# Side-chain preferences at an antibody interface with a winged helix-turn-helix protein

The target is a winged helix-turn-helix domain-containing protein from Betaproteobacteria, possibly a single domain of it: MNRDAQLAAIMKAIPGNESVAQRARLVTALQKLGPITTLEARRHLDVLMPAARIHELRHGQGMNILTHRLLRETEAGNLHSVGVYALHPGKWRGA

The starting binder is an antibody Fv: VH: QVQLLESGGKLVKPGGSLRLSCAASGFTFRHYQMIWIRQAPGKGLEWISYIFPSRGSTIYADSLMGRFTISRDNAKNSLYLQMNSLRTEDTAVYYCARKYVGDSPSESSDRYSYHWGQGTLVTVSS VL: DIVMTQSPLSLPVTPGEPASISCRSSQSPLDSNLDPTLEWYLQKPGQSPQLLIYLISIRASGVPDRFSGSGSGTDFTLKISRVEAEDAGVYYCMQQNLRGLTFGGGTKVEIK

Structure prediction before any mutation:
Amino acid sequence: MNRDAQLAAIMKAIPGNESVAQRARLVTALQKLGPITTLEARRHLDVLMPAARIHELRHGQGMNILTHRLLRETEAGNLHSVGVYALHPGKWRGA
Amino acid sequence: QVQLLESGGKLVKPGGSLRLSCAASGFTFRHYQMIWIRQAPGKGLEWISYIFPSRGSTIYADSLMGRFTISRDNAKNSLYLQMNSLRTEDTAVYYCARKYVGDSPSESSDRYSYHWGQGTLVTVSS
Amino acid sequence: DIVMTQSPLSLPVTPGEPASISCRSSQSPLDSNLDPTLEWYLQKPGQSPQLLIYLISIRASGVPDRFSGSGSGTDFTLKISRVEAEDAGVYYCMQQNLRGLTFGGGTKVEIK
Repeated sequence: MNRDAQLAAIMKAIPGNESVAQRARLVTALQKLGPITTLEARRHLDVLMPAARIHELRHGQGMNILTHRLLRETEAGNLHSVGVYALHPGKWRGA
Repeated sequence: QVQLLESGGKLVKPGGSLRLSCAASGFTFRHYQMIWIRQAPGKGLEWISYIFPSRGSTIYADSLMGRFTISRDNAKNSLYLQMNSLRTEDTAVYYCARKYVGDSPSESSDRYSYHWGQGTLVTVSS
Repeated sequence: DIVMTQSPLSLPVTPGEPASISCRSSQSPLDSNLDPTLEWYLQKPGQSPQLLIYLISIRASGVPDRFSGSGSGTDFTLKISRVEAEDAGVYYCMQQNLRGLTFGGGTKVEIK
């Protein structure tokens, strides 16, 4: 199953607009697919404000989710930075 | 299968010039950032330059003082390094590497890290 | 100008024992909301470098689970829980940012 189909399966299995559903989709994706871009979270997991949901997962559930920066090239050929969320071992240690 | 094959390394006298090539196959070359790295004998790894696929945005290590030029030909799936005013300290194995920078969510290989070639030896000696 | 400092420079290890390699960056992250991208490579004698860990702690495909990476801020660690003879070689950390790539000086792991 390709990545697009795996993301779609998560959306189908955990539908809804509530923050609890959005967090569950993010956790499932991070655990099953590994690192997730902010674009994937918004476009394929229907999480409009990924940073807010990640903040809640870090502070409410102690999940050690790091935000990395990747350079990407748009279709027009312009460079931009894309956020990437990755689940790492241990507990969140943010203040 | 991803393959990167460097070539063009040889013995060159100080002050000379040399062009290295990196032939790519097994992936969609025009979606990848390409880089050159070198390793002098018995020494560590040193980054030289990288180039992005569409507009050819490039960045060089400051230590090269404008002597090297990175370029690519997306139609030929090839990366190049033009080296001028060569010095004995440029003696090294030169590696090319790639990293995905496209926007497809379903690109399945090496989305987050570099894949390296096998290297080509450049010797600068009188 | 980022400097990546690895320690130790040489690490003799008895097979079956753990090993730990440290990498420190001279520069804090450019954005306090962002964590650095850090990779670990192994270069075996006569070979090109091979990726072990990317994004601080994610193992590359085919890398045994005895390898683990951790760290945050400017301090990073590669651990090998039980060293095997095939793990001998030079280990490098590497950090990428918008201005380029920087490698650590290397740590030579030797089997005693």

In the starting complex, the light chain meets the target's strands around His68 and its loop residues Pro35 and His88. Heavy CDR-H2 lies by target Leu71 and Glu73, while CDR-H3 reaches target Pro35, Leu70 and the helical Glu40.

Binder residues are labelled heavy or light and numbered sequentially along each chain, not by an antibody scheme. All structures and effects on binding here come from computational prediction, not from experiment. Each trial is compared with the parent sequence, the best design up to that point.

## The light chain around target His68 and His88

The first trial introduces light p.Asp35Ser, and the modelled interface improves. Like the aspartate, this CDR-L1 serine pairs its backbone with that of target Thr67. It also rests against target Leu66 and His68 and hydrogen-bonds to His68 through its backbone. A small, neutral side chain may let the loop settle closer to the strand. The substitution is retained.

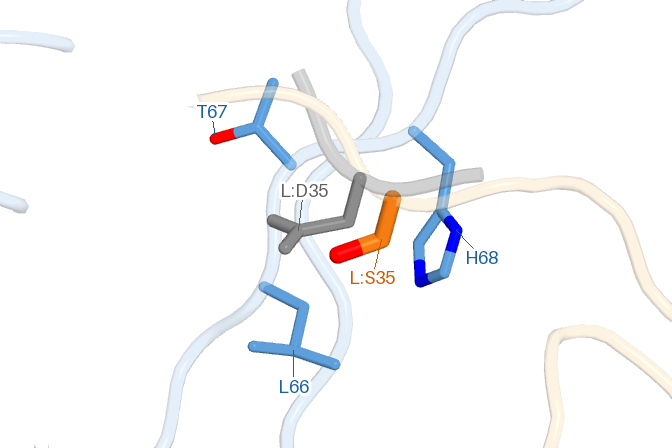
Light p.Asp35Ser is shown with the old side chain in gray, the new in orange, and target Leu66, Thr67 and His68 in blue. Throughout, dashed lines are the polar contacts of just the one model drawn; the text follows the consensus of the predictions, so the two can differ.

Light p.Ile58Phe, in CDR-L2, outperforms the parent sequence in silico. Isoleucine lies against target Pro35 and His88; phenylalanine keeps both contacts and extends to Ala86. Its broad ring probably covers this largely nonpolar patch more fully, and it is carried forward.

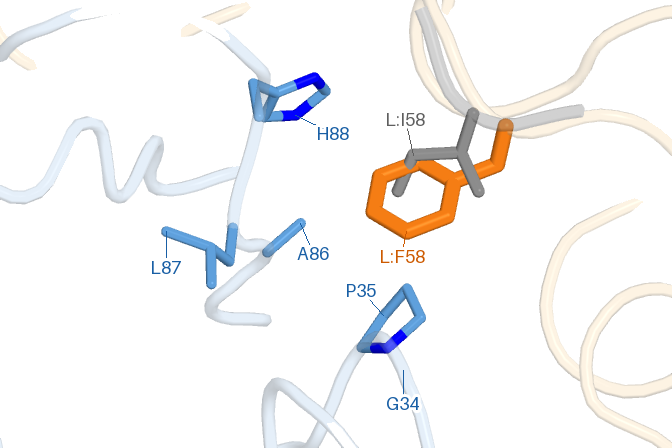
Light p.Ile58Phe is shown beside target Pro35, Ala86 and His88.

## CDR-H3 and the target helices

Heavy p.Pro105Asp, p.Glu107Asp and p.Ser108Val, combined with light p.Leu34Val, give a design that ranks higher. Whereas heavy Pro105 only grazes target Arg3 and Asp4, the aspartate meets target Leu39 and forms a salt bridge with Arg43. Heavy Val108 gains contact with target Arg3, and heavy position 107 remains without a steady partner. Light Val34 keeps target Arg69 but gives up Thr67, and heavy Asp103 loses a salt bridge to target Arg72. The new charge pair may contribute, but the effects cannot be separated. All four substitutions enter the parent sequence.

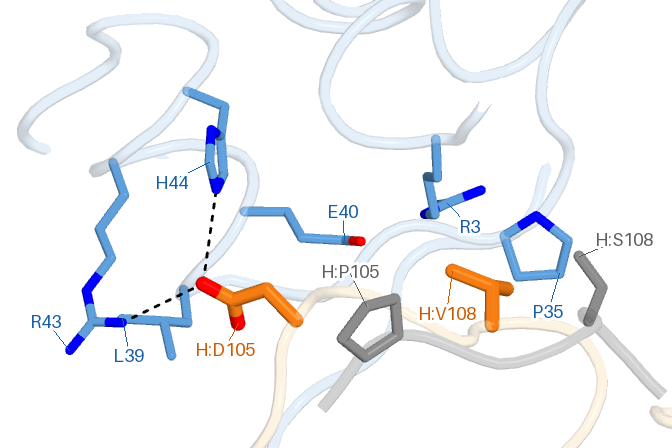
Heavy p.Pro105Asp and p.Ser108Val appear near target Arg3, Leu39 and Arg43, with the old binder superposed on the new pose.

## The CDR2 loops and the surface around target Pro35

Pairing heavy p.Ser54Gly with light p.Ser57Gly is predicted to be harmless but brings no gain. The hydrogen bond from heavy position 54 to target Glu73 uses the binder's backbone and so survives. Light Gly57 loses the serine's hydrogen bond to target His88, which suggests that this bond is dispensable here. The parent sequence stands.

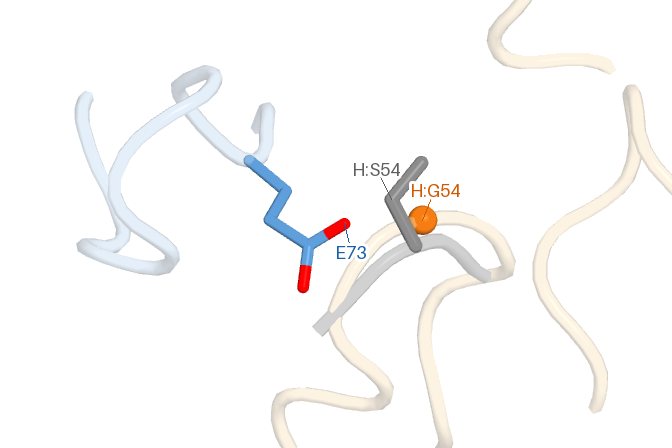
Heavy p.Ser54Gly appears beside target Glu73, with the old binder superposed on the new pose.

With heavy p.Tyr112Phe and light p.Leu55Gln, the modelled interface deteriorates sharply. Heavy Phe112 still covers target Pro35, Leu70 and Val84 but lacks the hydroxyl that bonds to the Pro35 backbone. Light Gln55 stays against target His68, adding a hydrogen bond, but leaves Pro35. Elsewhere, light Asn33 meets target Trp92 and light Val34 releases target Arg69. Reduced contact with target Pro35 may matter, although this trial cannot apportion the loss. Both substitutions are discarded.

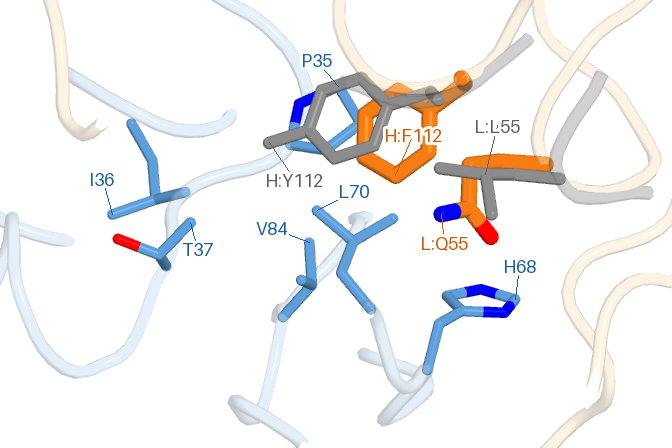
Heavy p.Tyr112Phe and light p.Leu55Gln are shown with target Pro35, His68, Leu70 and Val84.

The light p.Phe58Ser variant is expected to be a much weaker binder. Serine only brushes target Pro35, where the ring spans Pro35, Ala86 and His88. Heavy Gln33 gains a hydrogen bond to the target Leu71 backbone and heavy Asp103 regains its salt bridge with target Arg72, but these apparently cannot replace the lost packing. Phenylalanine stays.

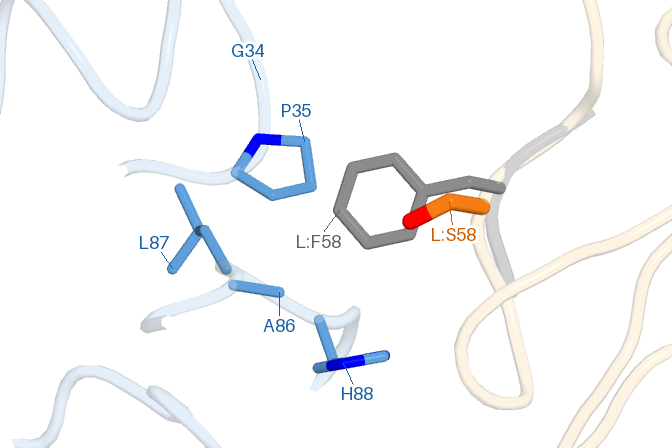
Light p.Phe58Ser is drawn with target Pro35, Ala86 and His88.

## CDR-H3 and CDR-L2 over the target strands

Heavy p.Asp103Glu ranks about level with the parent sequence. The aspartate makes only marginal contact with target Glu73, and the longer glutamate approaches the like-charged Glu75. Neither acid seems to contribute much, and the substitution is not adopted.

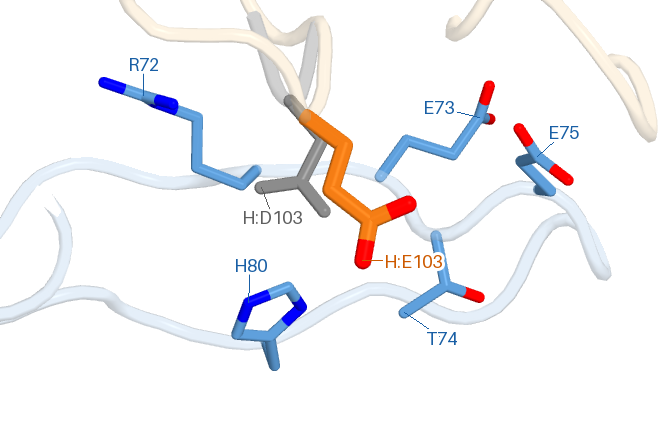
Heavy p.Asp103Glu is shown near target Arg72, Glu73 and Glu75.

Heavy p.Tyr112Leu leaves the modelled interface about as favorable as before. Leucine holds target Pro35 and Leu70 while giving up Val84 and the hydrogen bond to Pro35; heavy Arg111 also moves away from the like charge of target Arg72. Hydrophobic bulk may therefore suffice here, which points to light Gln55 as the likelier cause of the earlier paired loss. The parent sequence keeps tyrosine.

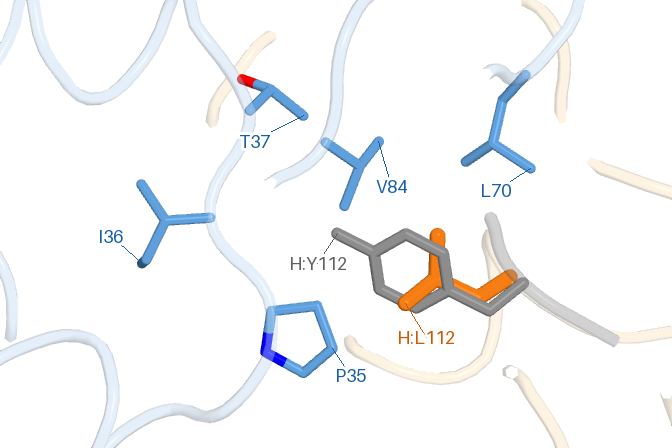
Heavy p.Tyr112Leu is shown among target Pro35, Leu70 and Val84.

Light p.Leu55Pro is predicted to be severely harmful. Proline touches target Pro35 and His68 just as leucine does, so its partners alone do not explain the result. The surroundings shift, however: light Phe58 adds target Gly34 and Leu87, light Asn33 reaches target Trp92, and light Val34 loses target Arg69. The same CDR-L1 changes accompany light Gln55, suggesting that leucine helps seat the light chain. Proline is rejected.

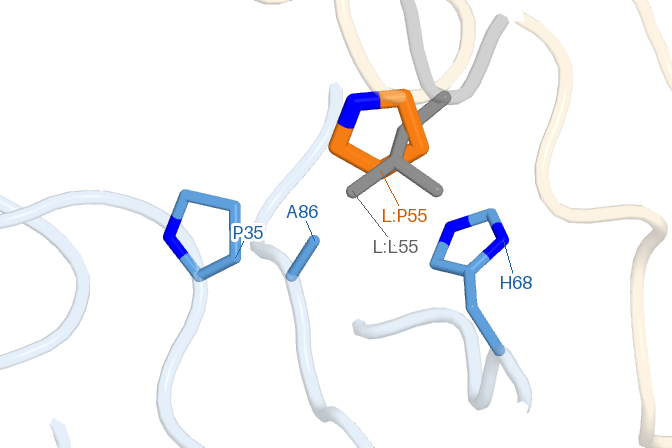
Light p.Leu55Pro is drawn beside target Pro35, His68 and Ala86.

Together, heavy p.Asp103Tyr and light p.Leu30Pro are predicted to be helpful. In place of a scarcely engaged aspartate, heavy Tyr103 lies against target Leu39, Arg72, Glu73 and Thr74, spanning helix and strand. Heavy Asp105 meanwhile comes near the like-charged target Glu40. Light position 30 has no lasting target contact in either form, so tyrosine is the more plausible contributor. Both substitutions are carried forward.

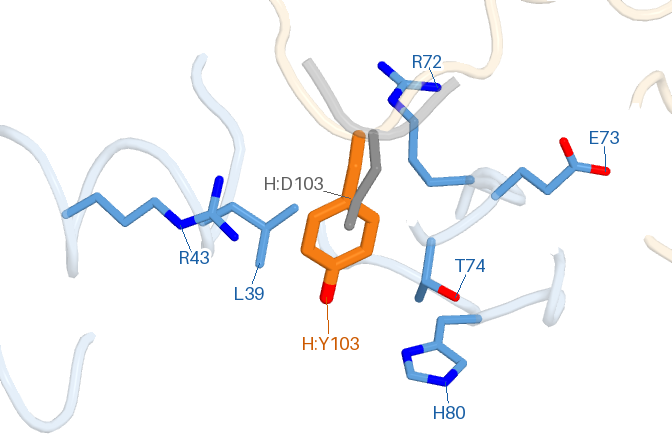
Heavy p.Asp103Tyr is shown with target Leu39, Arg72, Glu73 and Thr74.

## The loops facing target His68 to Glu73

Light p.Thr37Val underperforms in silico. Valine, similar in size but lacking the hydroxyl, keeps target Leu70 and loses His68. Hydrogen bonds from heavy Val101 to target Glu73 and from heavy Tyr112 to target Pro35 also disappear, although heavy Arg55 gains contact with target Glu73. A polar group at this CDR-L1 position may help maintain the pose, and threonine remains.

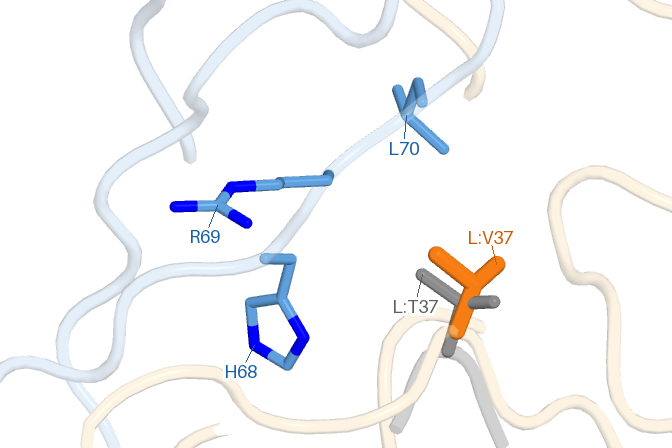
Light p.Thr37Val is drawn alongside target His68, Arg69 and Leu70.

The trial of heavy p.Asp110Ser ranks lower. Neither residue steadily touches the target, so direct contacts offer no explanation. CDR-H2 rearranges, with heavy Arg55 and Gly56 gaining contacts to target Glu73 as heavy Pro53 and Ser54 lose some. The aspartate may act indirectly through loop shape, and it is kept.

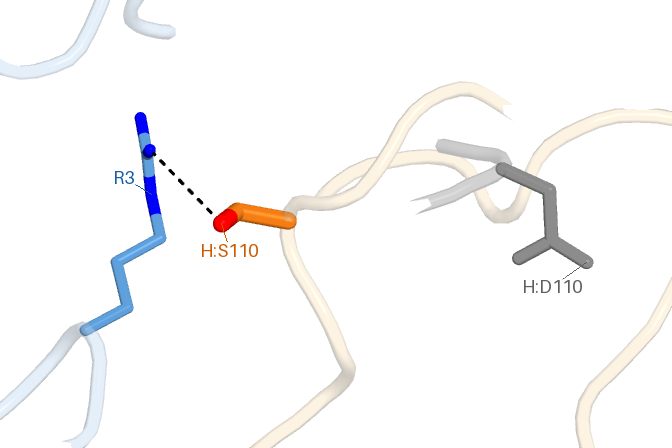
Heavy p.Asp110Ser appears with target Arg3, the old binder superposed on the new pose.

Heavy p.Val101Ala is expected to give a weaker binder. Valine pairs its backbone with that of target Glu73, whereas the alanine backbone bonds to Arg72. Among other shifts, heavy Tyr112 loses target Val84 and its hydrogen bond to Pro35. Beta-branched valine favors an extended backbone and may hold CDR-H3 in register with the strand. Alanine is not adopted.

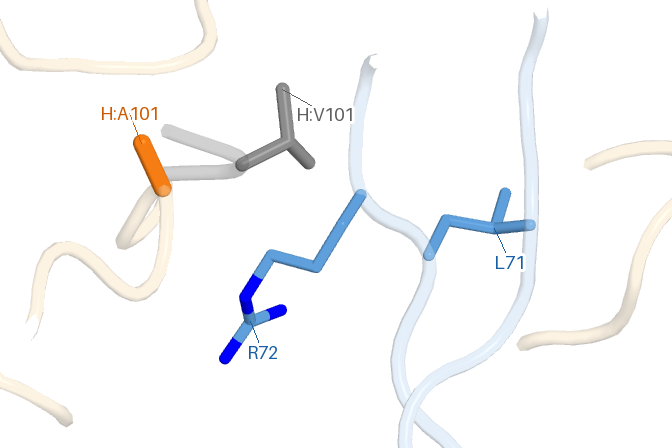
Heavy p.Val101Ala is shown next to target Leu71 and Arg72.

When heavy p.Gly102Ser accompanies light p.Ile56Val, the modelled interface deteriorates. Heavy Ser102 loses the glycine's backbone hydrogen bond to target Arg72. The shorter light Val56 only skims target His68, on which isoleucine rests, and light Val34 parts from target His68 and Arg69. Either reduced backbone freedom or thinner packing could be responsible, and neither substitution is kept.

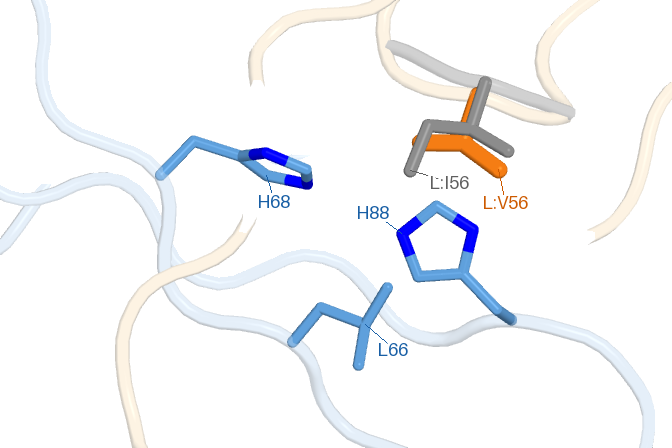
Light p.Ile56Val is drawn with target Leu66, His68 and His88.

Heavy p.Tyr103Ser is predicted to be harmful. Serine retains none of the ring's contacts with target Leu39, Arg72, Glu73 and Thr74, and heavy Val101 loses its backbone pairing with target Glu73. Because light Pro30 is still present, this trial supports a contribution from the tyrosine itself, which stays in the parent sequence.

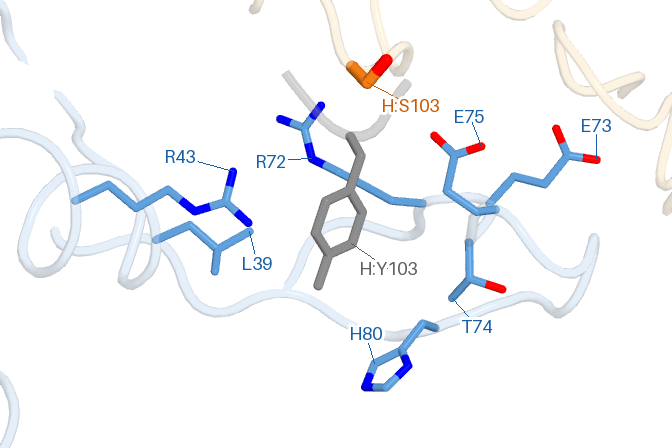
Heavy p.Tyr103Ser is shown near target Leu39, Arg72, Glu73 and Thr74.

Light p.Thr37Gln performs about as well as the parent sequence in silico. Glutamine keeps target Leu70, loses His68 and hydrogen-bonds to the Arg69 backbone. Since valine also loses target His68 yet ranks lower, polarity seems to distinguish the tolerated residues better than that contact does. The parent sequence is unchanged.

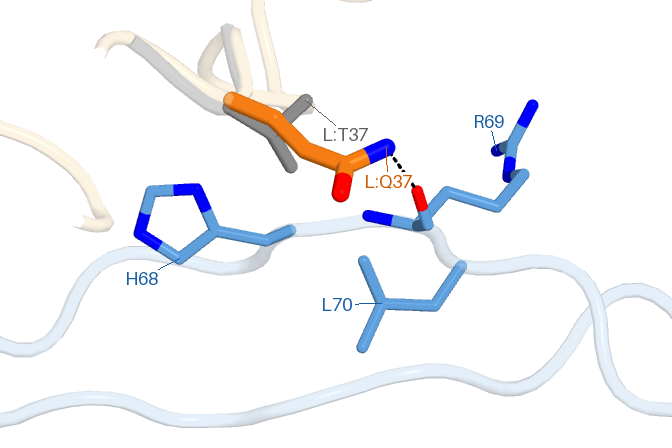
Light p.Thr37Gln is shown beside target His68, Arg69 and Leu70.

## The interface as a whole

The best design overall is the one formed on adding heavy p.Asp103Tyr and light p.Leu30Pro: VH: QVQLLESGGKLVKPGGSLRLSCAASGFTFRHYQMIWIRQAPGKGLEWISYIFPSRGSTIYADSLMGRFTISRDNAKNSLYLQMNSLRTEDTAVYYCARKYVGYSDSDVSDRYSYHWGQGTLVTVSS VL: DIVMTQSPLSLPVTPGEPASISCRSSQSPPDSNVSPTLEWYLQKPGQSPQLLIYLISFRASGVPDRFSGSGSGTDFTLKISRVEAEDAGVYYCMQQNLRGLTFGGGTKVEIK

It also carries heavy p.Pro105Asp, p.Glu107Asp and p.Ser108Val, and light p.Leu34Val, p.Asp35Ser and p.Ile58Phe. It ranks far higher than the starting design, and its interface is predicted with confidence.

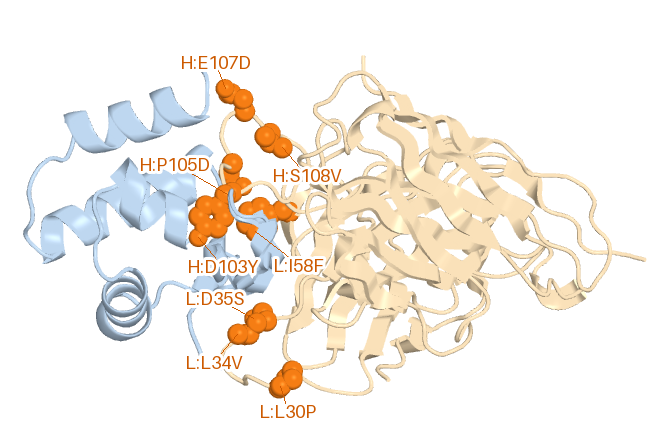
The final complex is shown with the target in pale blue, the binder in pale orange, and side chains that differ from the start as orange spheres.

The predictions favor aromatic rings on two patches: light Phe58 over target Pro35, Ala86 and His88, and heavy Tyr103 between target Leu39 and the strand at Arg72. Around target Pro35 they also favor leucine at light position 55 and accept either tyrosine or leucine at heavy position 112. Along the strands, backbone hydrogen bonding appears best served by a small, neutral light Ser35 and a branched heavy Val101, with a polar residue at light position 37. Heavy Asp105, which finally pairs with target Arg72, suits the nearby arginines, although it is never tested alone.

The predictions disfavor shrinking either ring to serine, placing proline or probably glutamine at light position 55, and introducing light Val37 or heavy Ala101. They also argue against combining heavy Ser102 with light Val56, and for keeping heavy Asp110 even though it has no steady partner on the target.